The target is an HTH domain-containing protein from Paenibacillus.

Target sequence: MDSIKKIVIPNNDEDEFGRMFEIVTNKYHISTQSLGLITGIDEELINKQEYGHDLTTLKQLLVMLSTGMEQVGEDERVRGILEVLNQVFNITCQTIALYSKVDENDVEQMLNGNYDQISFENRYRIATTSIFLHYLFNKTSLR

Starting minibinder sequence: SKEIEEAKRKVYFLYMKLGAIEPLAVNADGGKPDPKTERVFNATKKRFDEAVARLEELLREAAQ

Structure prediction before any mutation:
């Protein structure tokens, strides 16, 4: 299994790195210090933006924090987590619904992409529960 | 174009899903994920690669 850090996401503009960097730092206010802490890349190297060595991890992060976050909506992000809980950990819609304090059908509709069939309150309950369960199971897993 | 934007959305969704699958638990001896996690990751990676190939084709066509 290859690390996602080495997976390349294509874009349609070779110099778009500078634009995405500006979006992330100026629009979304993530400092270069924070980017260094997130990636493990020396902040000085991030600030230079001119080194020709492997920055694939930083570039992919910037793509996701700019275009990715703007293209993949909140409900779709939750559906992705639900798919992982079900496909990797065999957690059922019933279990998620019980912890979320919602009807099992609401969880099923979220998995089916029918977000408008679910009240905002119940989508919130499913989202916060699913994100925490994913965190907890990944943290606990000895695999 | 709308077609390019939807292709990007699919790529970004699958990349986020891959991140949610990738095991955080590499044990102290550097062990591999269990076979089920690896199968789900590889299946998702295949969908991601297909989505990337579709996006690249659309970008190439738009550059003409």
């Amino acid at each position: 299994m290859d690390s996602i850090k080495k997976i390349v996401i294509p874009n349609n503009d070779e110099d778009e790195f500078g634009r995405m960097f500006e979006i992330v730092t100026n629009k979304y206010h993530i400092s270069t210090q924070s980017l260094g802490l997130i990636t493990g890349i020396d902040e000085e190297l991030i600030n230079k933006q001119e080194y020709g060595h492997d920055l694939t991890t930083l570039k992919q992060l910037l793509v996701m924090l700019s275009t990715g976050m703007e293209q993949v909506g909140e409900d779709e992000r939750v559906r992705g987590i639900l798919e992982v809980l079900n496909q990797v950990f065999n957690i059922t819609c019933q279990t998620i619904a019980l912890y979320s304090k919602v009807d099992e059908n609401d969880v099923e509709q979220m998995l089916n992409g029918n977000y408008d069939q679910i009240s905002f309150e119940n989508r919130y309950r499913i989202a916060t529960t699913s994100i925490f369960l994913h965190y907890l199971f990944n943290k606990t897993s000895l695999r | 174009s709308k077609e390019i934007e939807e292709a990007k959305r699919k790529v970004y969704f699958l990349y986020m899903k891959l991140g949610a699958i990738e095991p955080l638990a590499v044990n102290a001896d550097g062990g591999k994920p269990d076979p089920k996690t690896e199968r789900v990751f590889n299946a998702t990676k295949k969908r991601f690669d297909e989505a990337v190939a579709r996006l690249e084709e659309l970008l190439r066509e738009a550059a003409q």

All structures and outcomes here are computed predictions, with no laboratory measurement behind them.

The first step, Leu18Tyr, changes a residue on the binder's first helix that rests against target Ile4. The edit is predicted to be harmful. The binder can no longer be placed reliably, perhaps because the larger ring does not fit, and Leu18 stays.

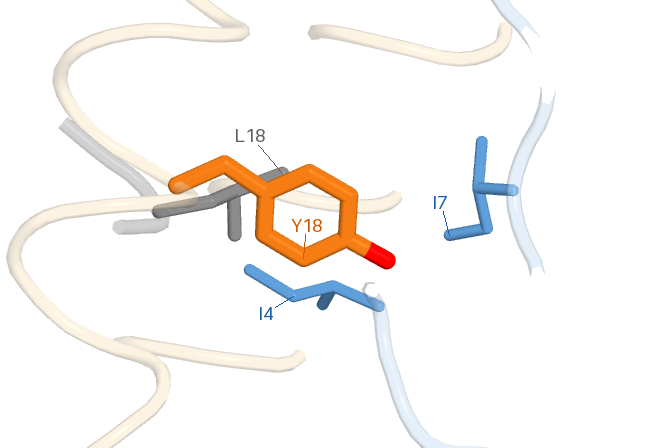
Binder edit Leu18Tyr, with the old side chain in gray, the new one in orange, and target Ile4 and Ile7 in blue. The close-ups each come from a single predicted structure, whose polar contacts are dashed; a bond that most other predictions lack is treated as absent in the text.

Step 2 pairs Ile21Val with Leu55Ile. Binder Ile21 touches target Val84 and Val88, while Leu55, on the second helix, grazes target Pro10. The pair is predicted to be harmless, but is not kept. The shorter valine reaches only Val84, and binder Ile55 and Glu56 miss Pro10. A new contact between binder Tyr15 and target Gln60 may compensate.

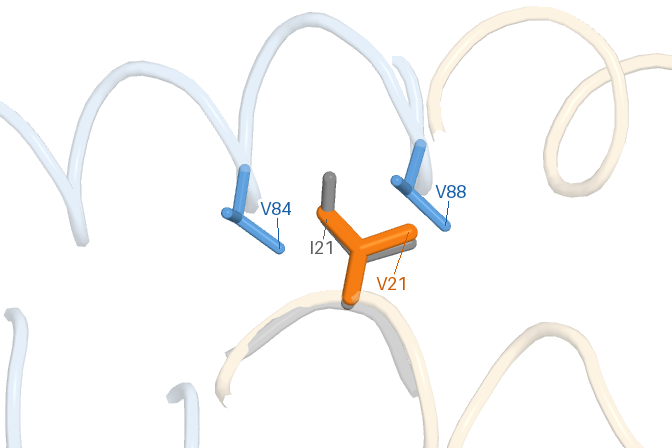
Ile21Val beside target Val84 and Val88.

Next come Phe13Asn and Phe41Asn. Binder Phe13, on the first helix, covers target Val72, Glu76, Arg79 and Gly80; Phe41, on the second, meets target Met1 and Ile4. The modelled interaction gets much weaker. No dependable pose remains, suggesting that a small amide cannot replace one or both rings.

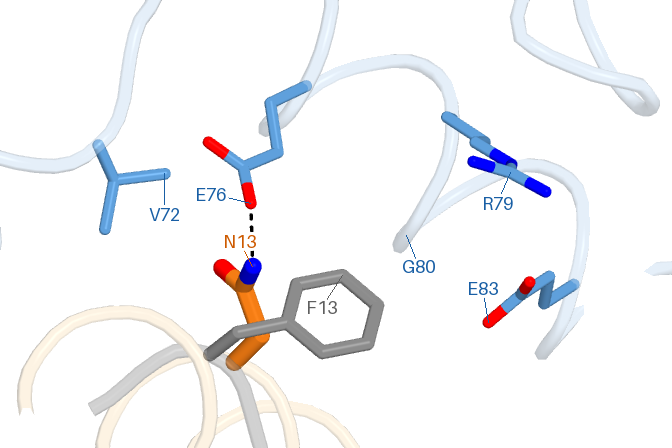
Phe13Asn with target Val72, Glu76, Arg79 and Gly80.

Met16Gln alters a first-helix residue lying against target Met64, Val72 and Arg77. Predicted binding is about unchanged, and methionine stays. Glutamine holds Met64 and Val72 but loses Arg77, while binder Phe13 leaves Val72. Its similarly long, unbranched chain probably makes it an adequate substitute.

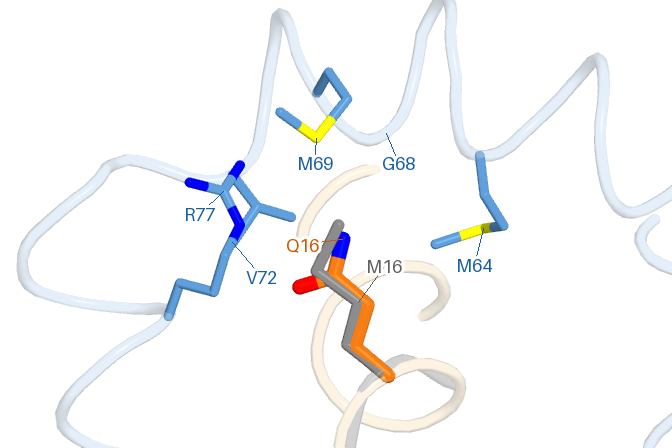
Met16Gln near target Met64, Val72 and Arg77.

Step 5 is Phe13Leu alone, replacing the ring over target Val72, Glu76, Arg79 and Gly80. This variant is predicted to bind more weakly. Its placement is uncertain, but hydrophobicity alone seems insufficient: a flat ring may better cover the helix surface that Gly80 leaves open.

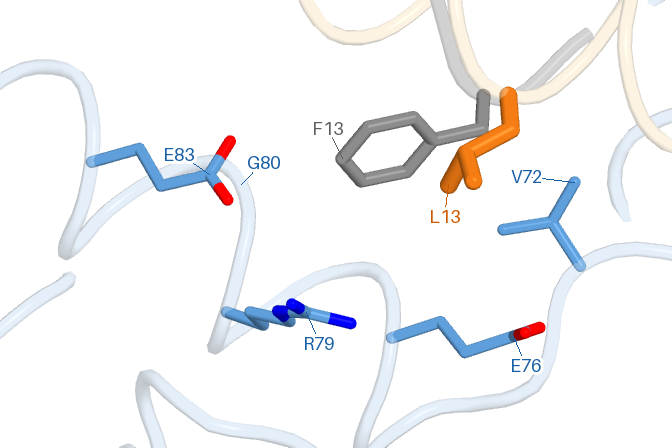
Phe13Leu with target Val72, Glu76, Arg79 and Gly80.

Ala20Ile enlarges a first-helix residue whose backbone hydrogen-bonds to target His134. The edit is predicted to be helpful and enters the best design so far. In place of that bond, isoleucine nestles against target Ile81, Val84 and His134, likely filling hydrophobic space that alanine leaves empty. Binder Phe48 also gains target Ile9.

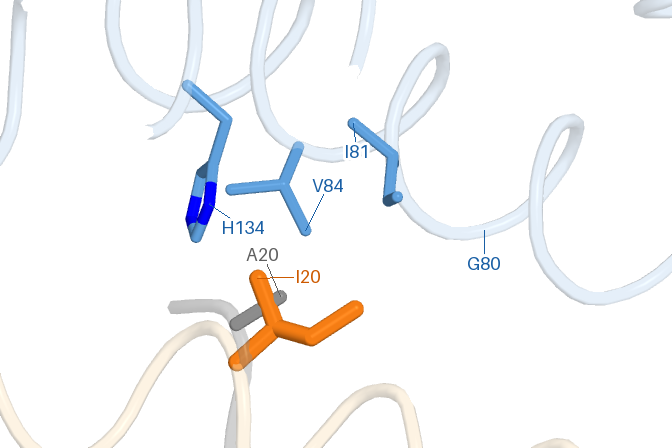
Ala20Ile among target Gly80, Ile81, Val84 and His134.

Step 7 combines Met16Leu, facing target Met64, Val72 and Arg77, with Phe41Leu, where the ring now meets target Met1 and Asp2. The modelled interaction weakens sharply. Binder Leu16 retains only Arg77, Leu41 has no stable partner, and the salt bridge from binder Asp34 to target Arg143 disappears. Leucine may lack the reach for either site, though the two effects cannot be separated.

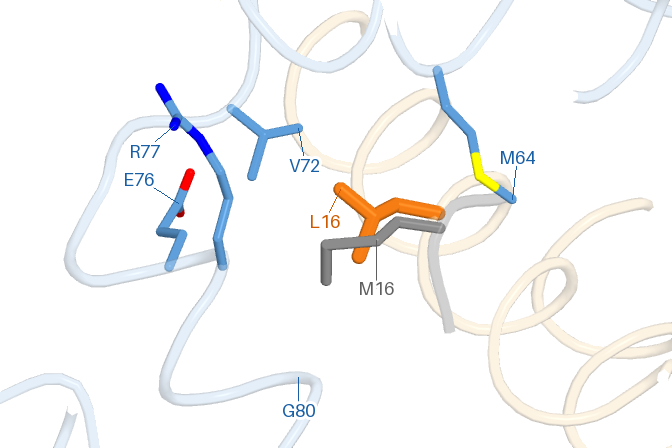
Met16Leu near target Met64, Val72 and Arg77.

Arg9Lys and Ala25Ile follow, both on the first helix. Binder Arg9 forms a salt bridge with target Glu76, and Ala25 touches target Met1. The variant is predicted to bind more tightly, and both edits carry forward. Lysine trades the salt bridge for contact with target Gln71, which loses its hydrogen bond to binder Glu5. Isoleucine only brushes Met1, and binder Val11 gains target Ile9. These contacts do not readily explain the gain.

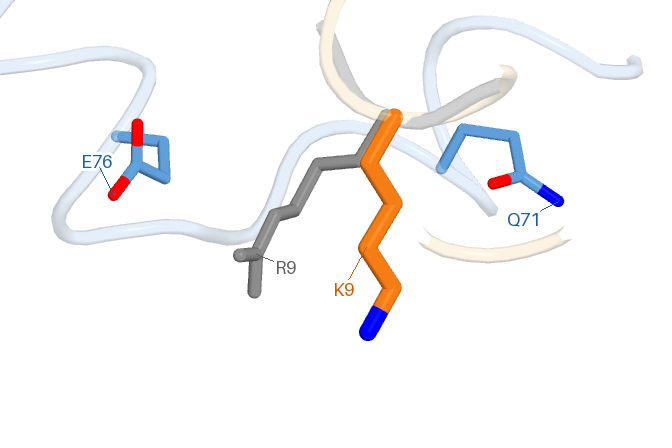
Arg9Lys beside target Gln71 and Glu76.

Step 9 makes Tyr15Lys and Glu22Phe on the same helix. The tyrosine spans target Ile7, Ile9, Val63 and Met64, whereas the glutamate hardly reaches target Ser3. Modelled binding holds level, and neither edit is kept. The binder shifts, with lysine on Ile9 and Val63 and phenylalanine on target Thr56 and Gln60, so new packing may offset what is lost.

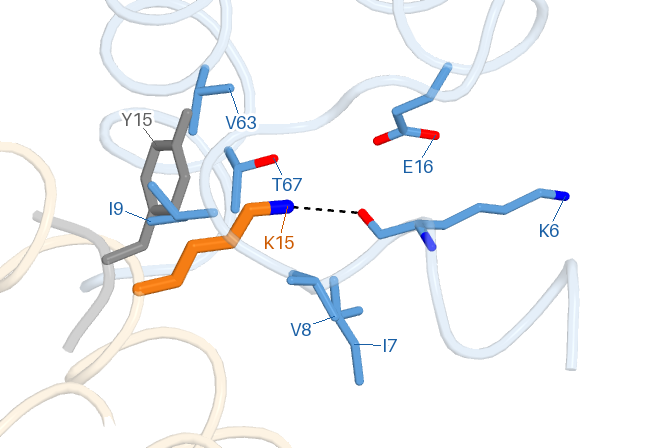
Tyr15Lys with target Ile7, Ile9 and Val63.

Pro33Tyr, at a binder loop position with no lasting target contact, comes with Phe41Lys, at the ring beside target Asp2. Together they are predicted to be very harmful. Tyrosine finds no partner, lysine lies against target Ser3, and binder Ile21 loses target Val84. Removing the phenyl ring, loosening the loop, or both could be responsible.

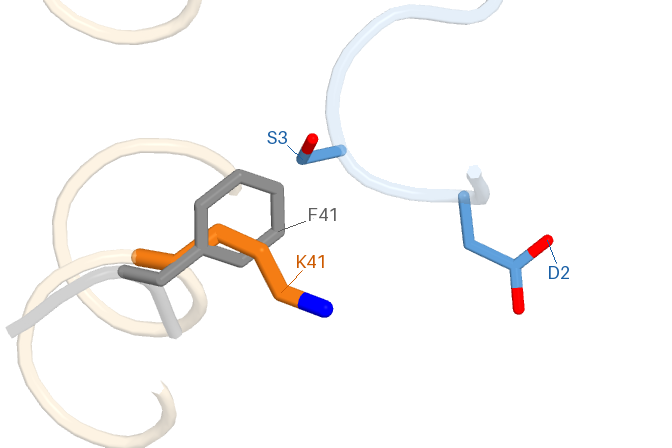
Phe41Lys beside target Asp2 and Ser3.

Step 11 introduces Val11Ile, next to target Ile9, and Val40Ile, on the second helix against target Gln87 and Val88. The modelled interaction is weaker than in the best design so far. Both isoleucines keep the same partners, so the contacts leave the loss unexplained.

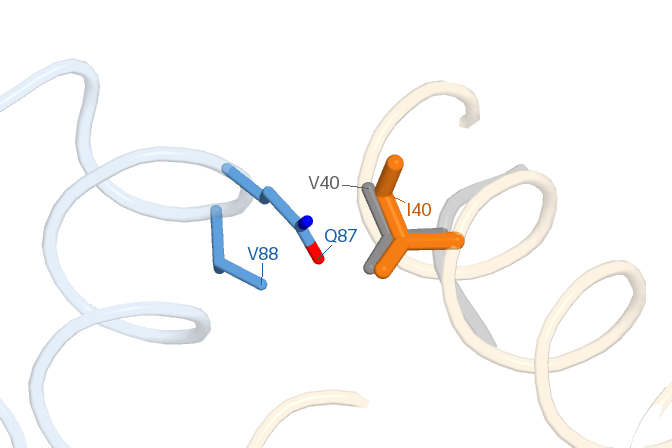
Val40Ile beside target Gln87 and Val88.

Tyr12His and Phe13Lys change neighbouring binder rings. The tyrosine lies across target Ile9, Val63, Thr67, Gly68 and Gln71, and the phenylalanine across target Glu76, Arg79 and Gly80. This design is predicted to bind far more weakly. It has no reliable placement, plausibly because the more polar replacements sacrifice broad packing against the target's helices.

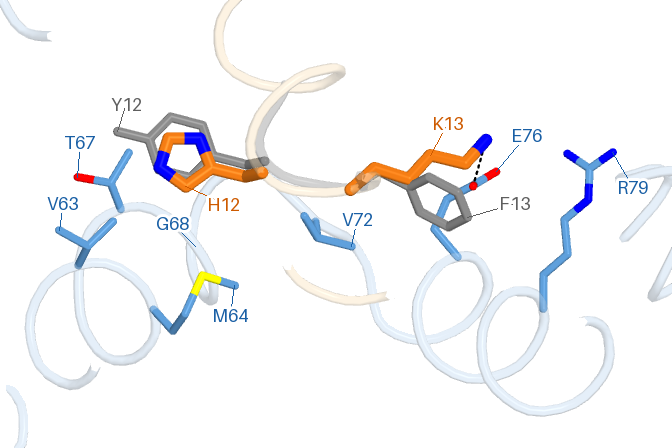
Tyr12His and Phe13Lys with target Val63, Thr67, Gly68, Glu76 and Arg79.

Step 13 joins Met16Phe, at target Met64, Val72 and Arg77, with Asn27Ala, at a first-helix residue touching target Leu142. The pair is predicted to be strongly harmful. Alanine lets go of Leu142, and phenylalanine misses Val72. Leucine at position 16 also misses Val72 while glutamine keeps it, hinting that a flexible, unbranched chain fits best, although the alanine may share the cost.

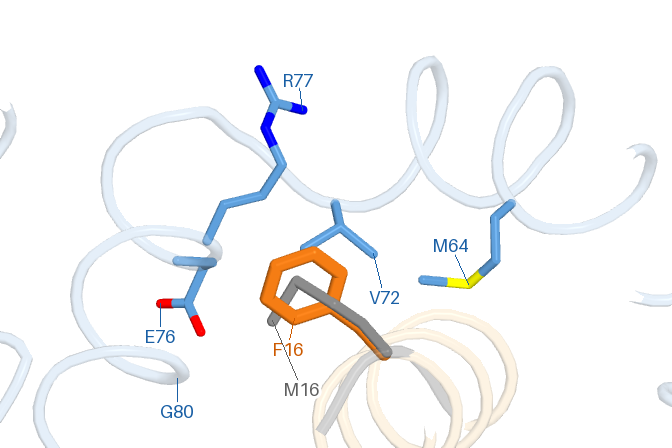
Met16Phe near target Met64, Val72 and Arg77.

Next, Ile20Leu reshapes the side chain against target Ile81, Val84 and His134, and Asp29Pro changes a loop residue with no consistent partner. The modelled interaction gets stronger, making this the best design so far. Leucine keeps the same neighbours and proline reaches target Arg143, while binder Ile21 gains target Val88 and binder Phe41 gains target Ile4. Better hydrophobic fit or a stiffer loop could each contribute.

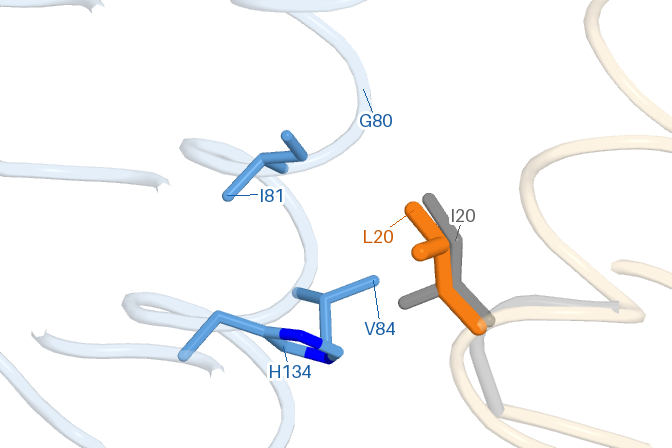
Ile20Leu among target Gly80, Ile81, Val84 and His134.

Step 15 tests Phe13Arg, over target Glu76, Arg79 and Gly80, with Ile25Trp, at a residue now touching target Ile4. Binding is predicted to weaken. Arginine forms a salt bridge with Glu76 and tryptophan meets target Met1, but binder Met16, Leu18 and Thr37 each lose packing. The charge pair may not repay the lost ring, though tryptophan's share is unknown.

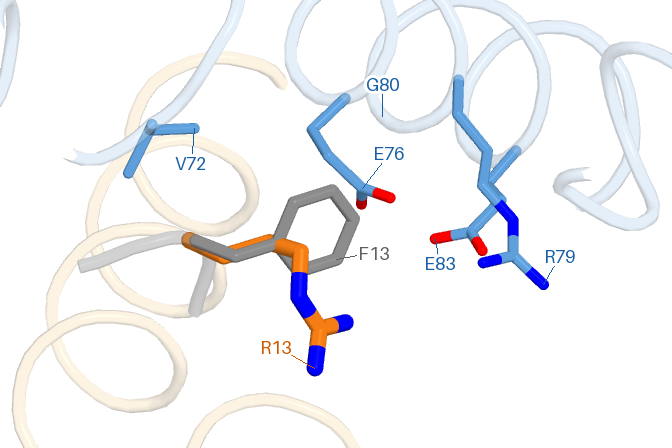
Phe13Arg with target Glu76, Arg79 and Gly80.

Glu22Trp replaces a binder side chain resting on target Ile4. The edit is predicted to be harmless, though no better, and is not carried forward. Tryptophan touches target Ile4 and Lys5, while binder Tyr12 loses target Ile9. The position appears to tolerate bulk without rewarding it.

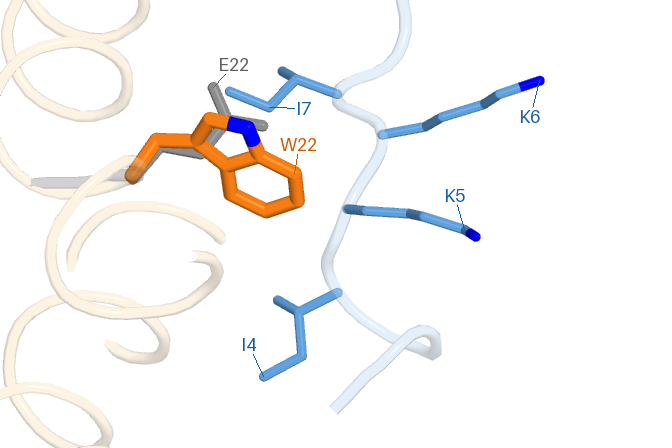
Glu22Trp beside target Ile4 and Lys5.

Step 17 makes Lys17Gly and Leu20Gly. Binder Lys17 forms a salt bridge with target Glu83, hydrogen-bonds to target Gln87 and touches target Val84; binder Leu20 meets target Ile81, Val84 and His134. The modelled interaction becomes far weaker. No trustworthy pose emerges, probably because the glycines remove these side-chain contacts and may also destabilize the first helix.

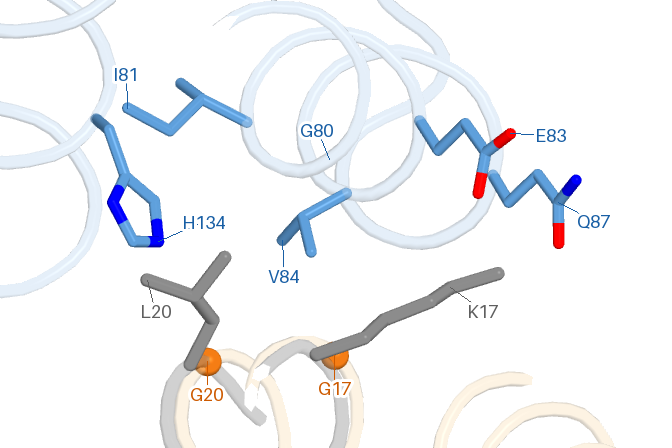
Lys17Gly and Leu20Gly with target Ile81, Glu83, Val84, Gln87 and His134.

The best design overall comes from step 14 and carries Arg9Lys, Ala20Leu, Ala25Ile and Asp29Pro. It is predicted to bind much more tightly than the start, through a confidently modelled interface.

Final sequence: SKEIEEAKKKVYFLYMKLGLIEPLIVNAPGGKPDPKTERVFNATKKRFDEAVARLEELLREAAQ

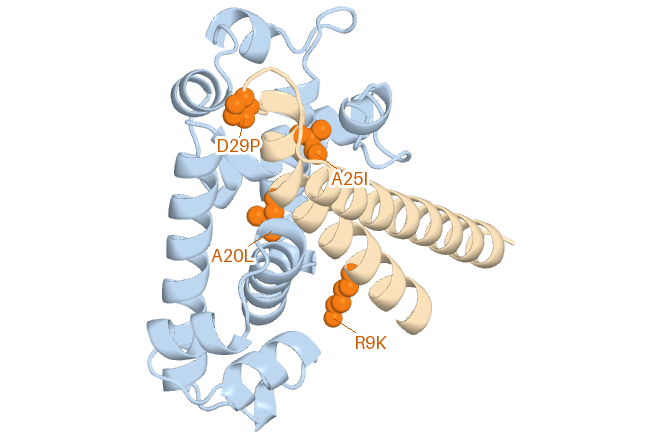
The final complex, with the target in pale blue, the binder in pale orange, and side chains that differ from the start as orange spheres.

The predictions favor a binder whose first helix carries most of the interface. Binder Tyr12 and Phe13 lay rings over target Gly68 and Gly80, with the clearest evidence for Phe13. Position 20 benefits from a bulky aliphatic side chain, isoleucine or leucine, against target Ile81, Val84 and His134. Position 16 suits unbranched methionine or glutamine, and binder Lys17 complements target Glu83 and Gln87. On the second helix, Phe41 seems worth keeping against the target's N-terminal residues, although it is never edited alone. Binder Lys9, Ile25 and Pro29 are favored only as parts of paired edits, while positions 15, 21 and 22 show some tolerance.

The predictions disfavor tyrosine at binder position 18 and losing the ring at 13. On the less direct evidence of paired edits, they also disfavor leucine or phenylalanine at 16, glycines at 17 and 20, and enlarging the valines at 11 and 40 together.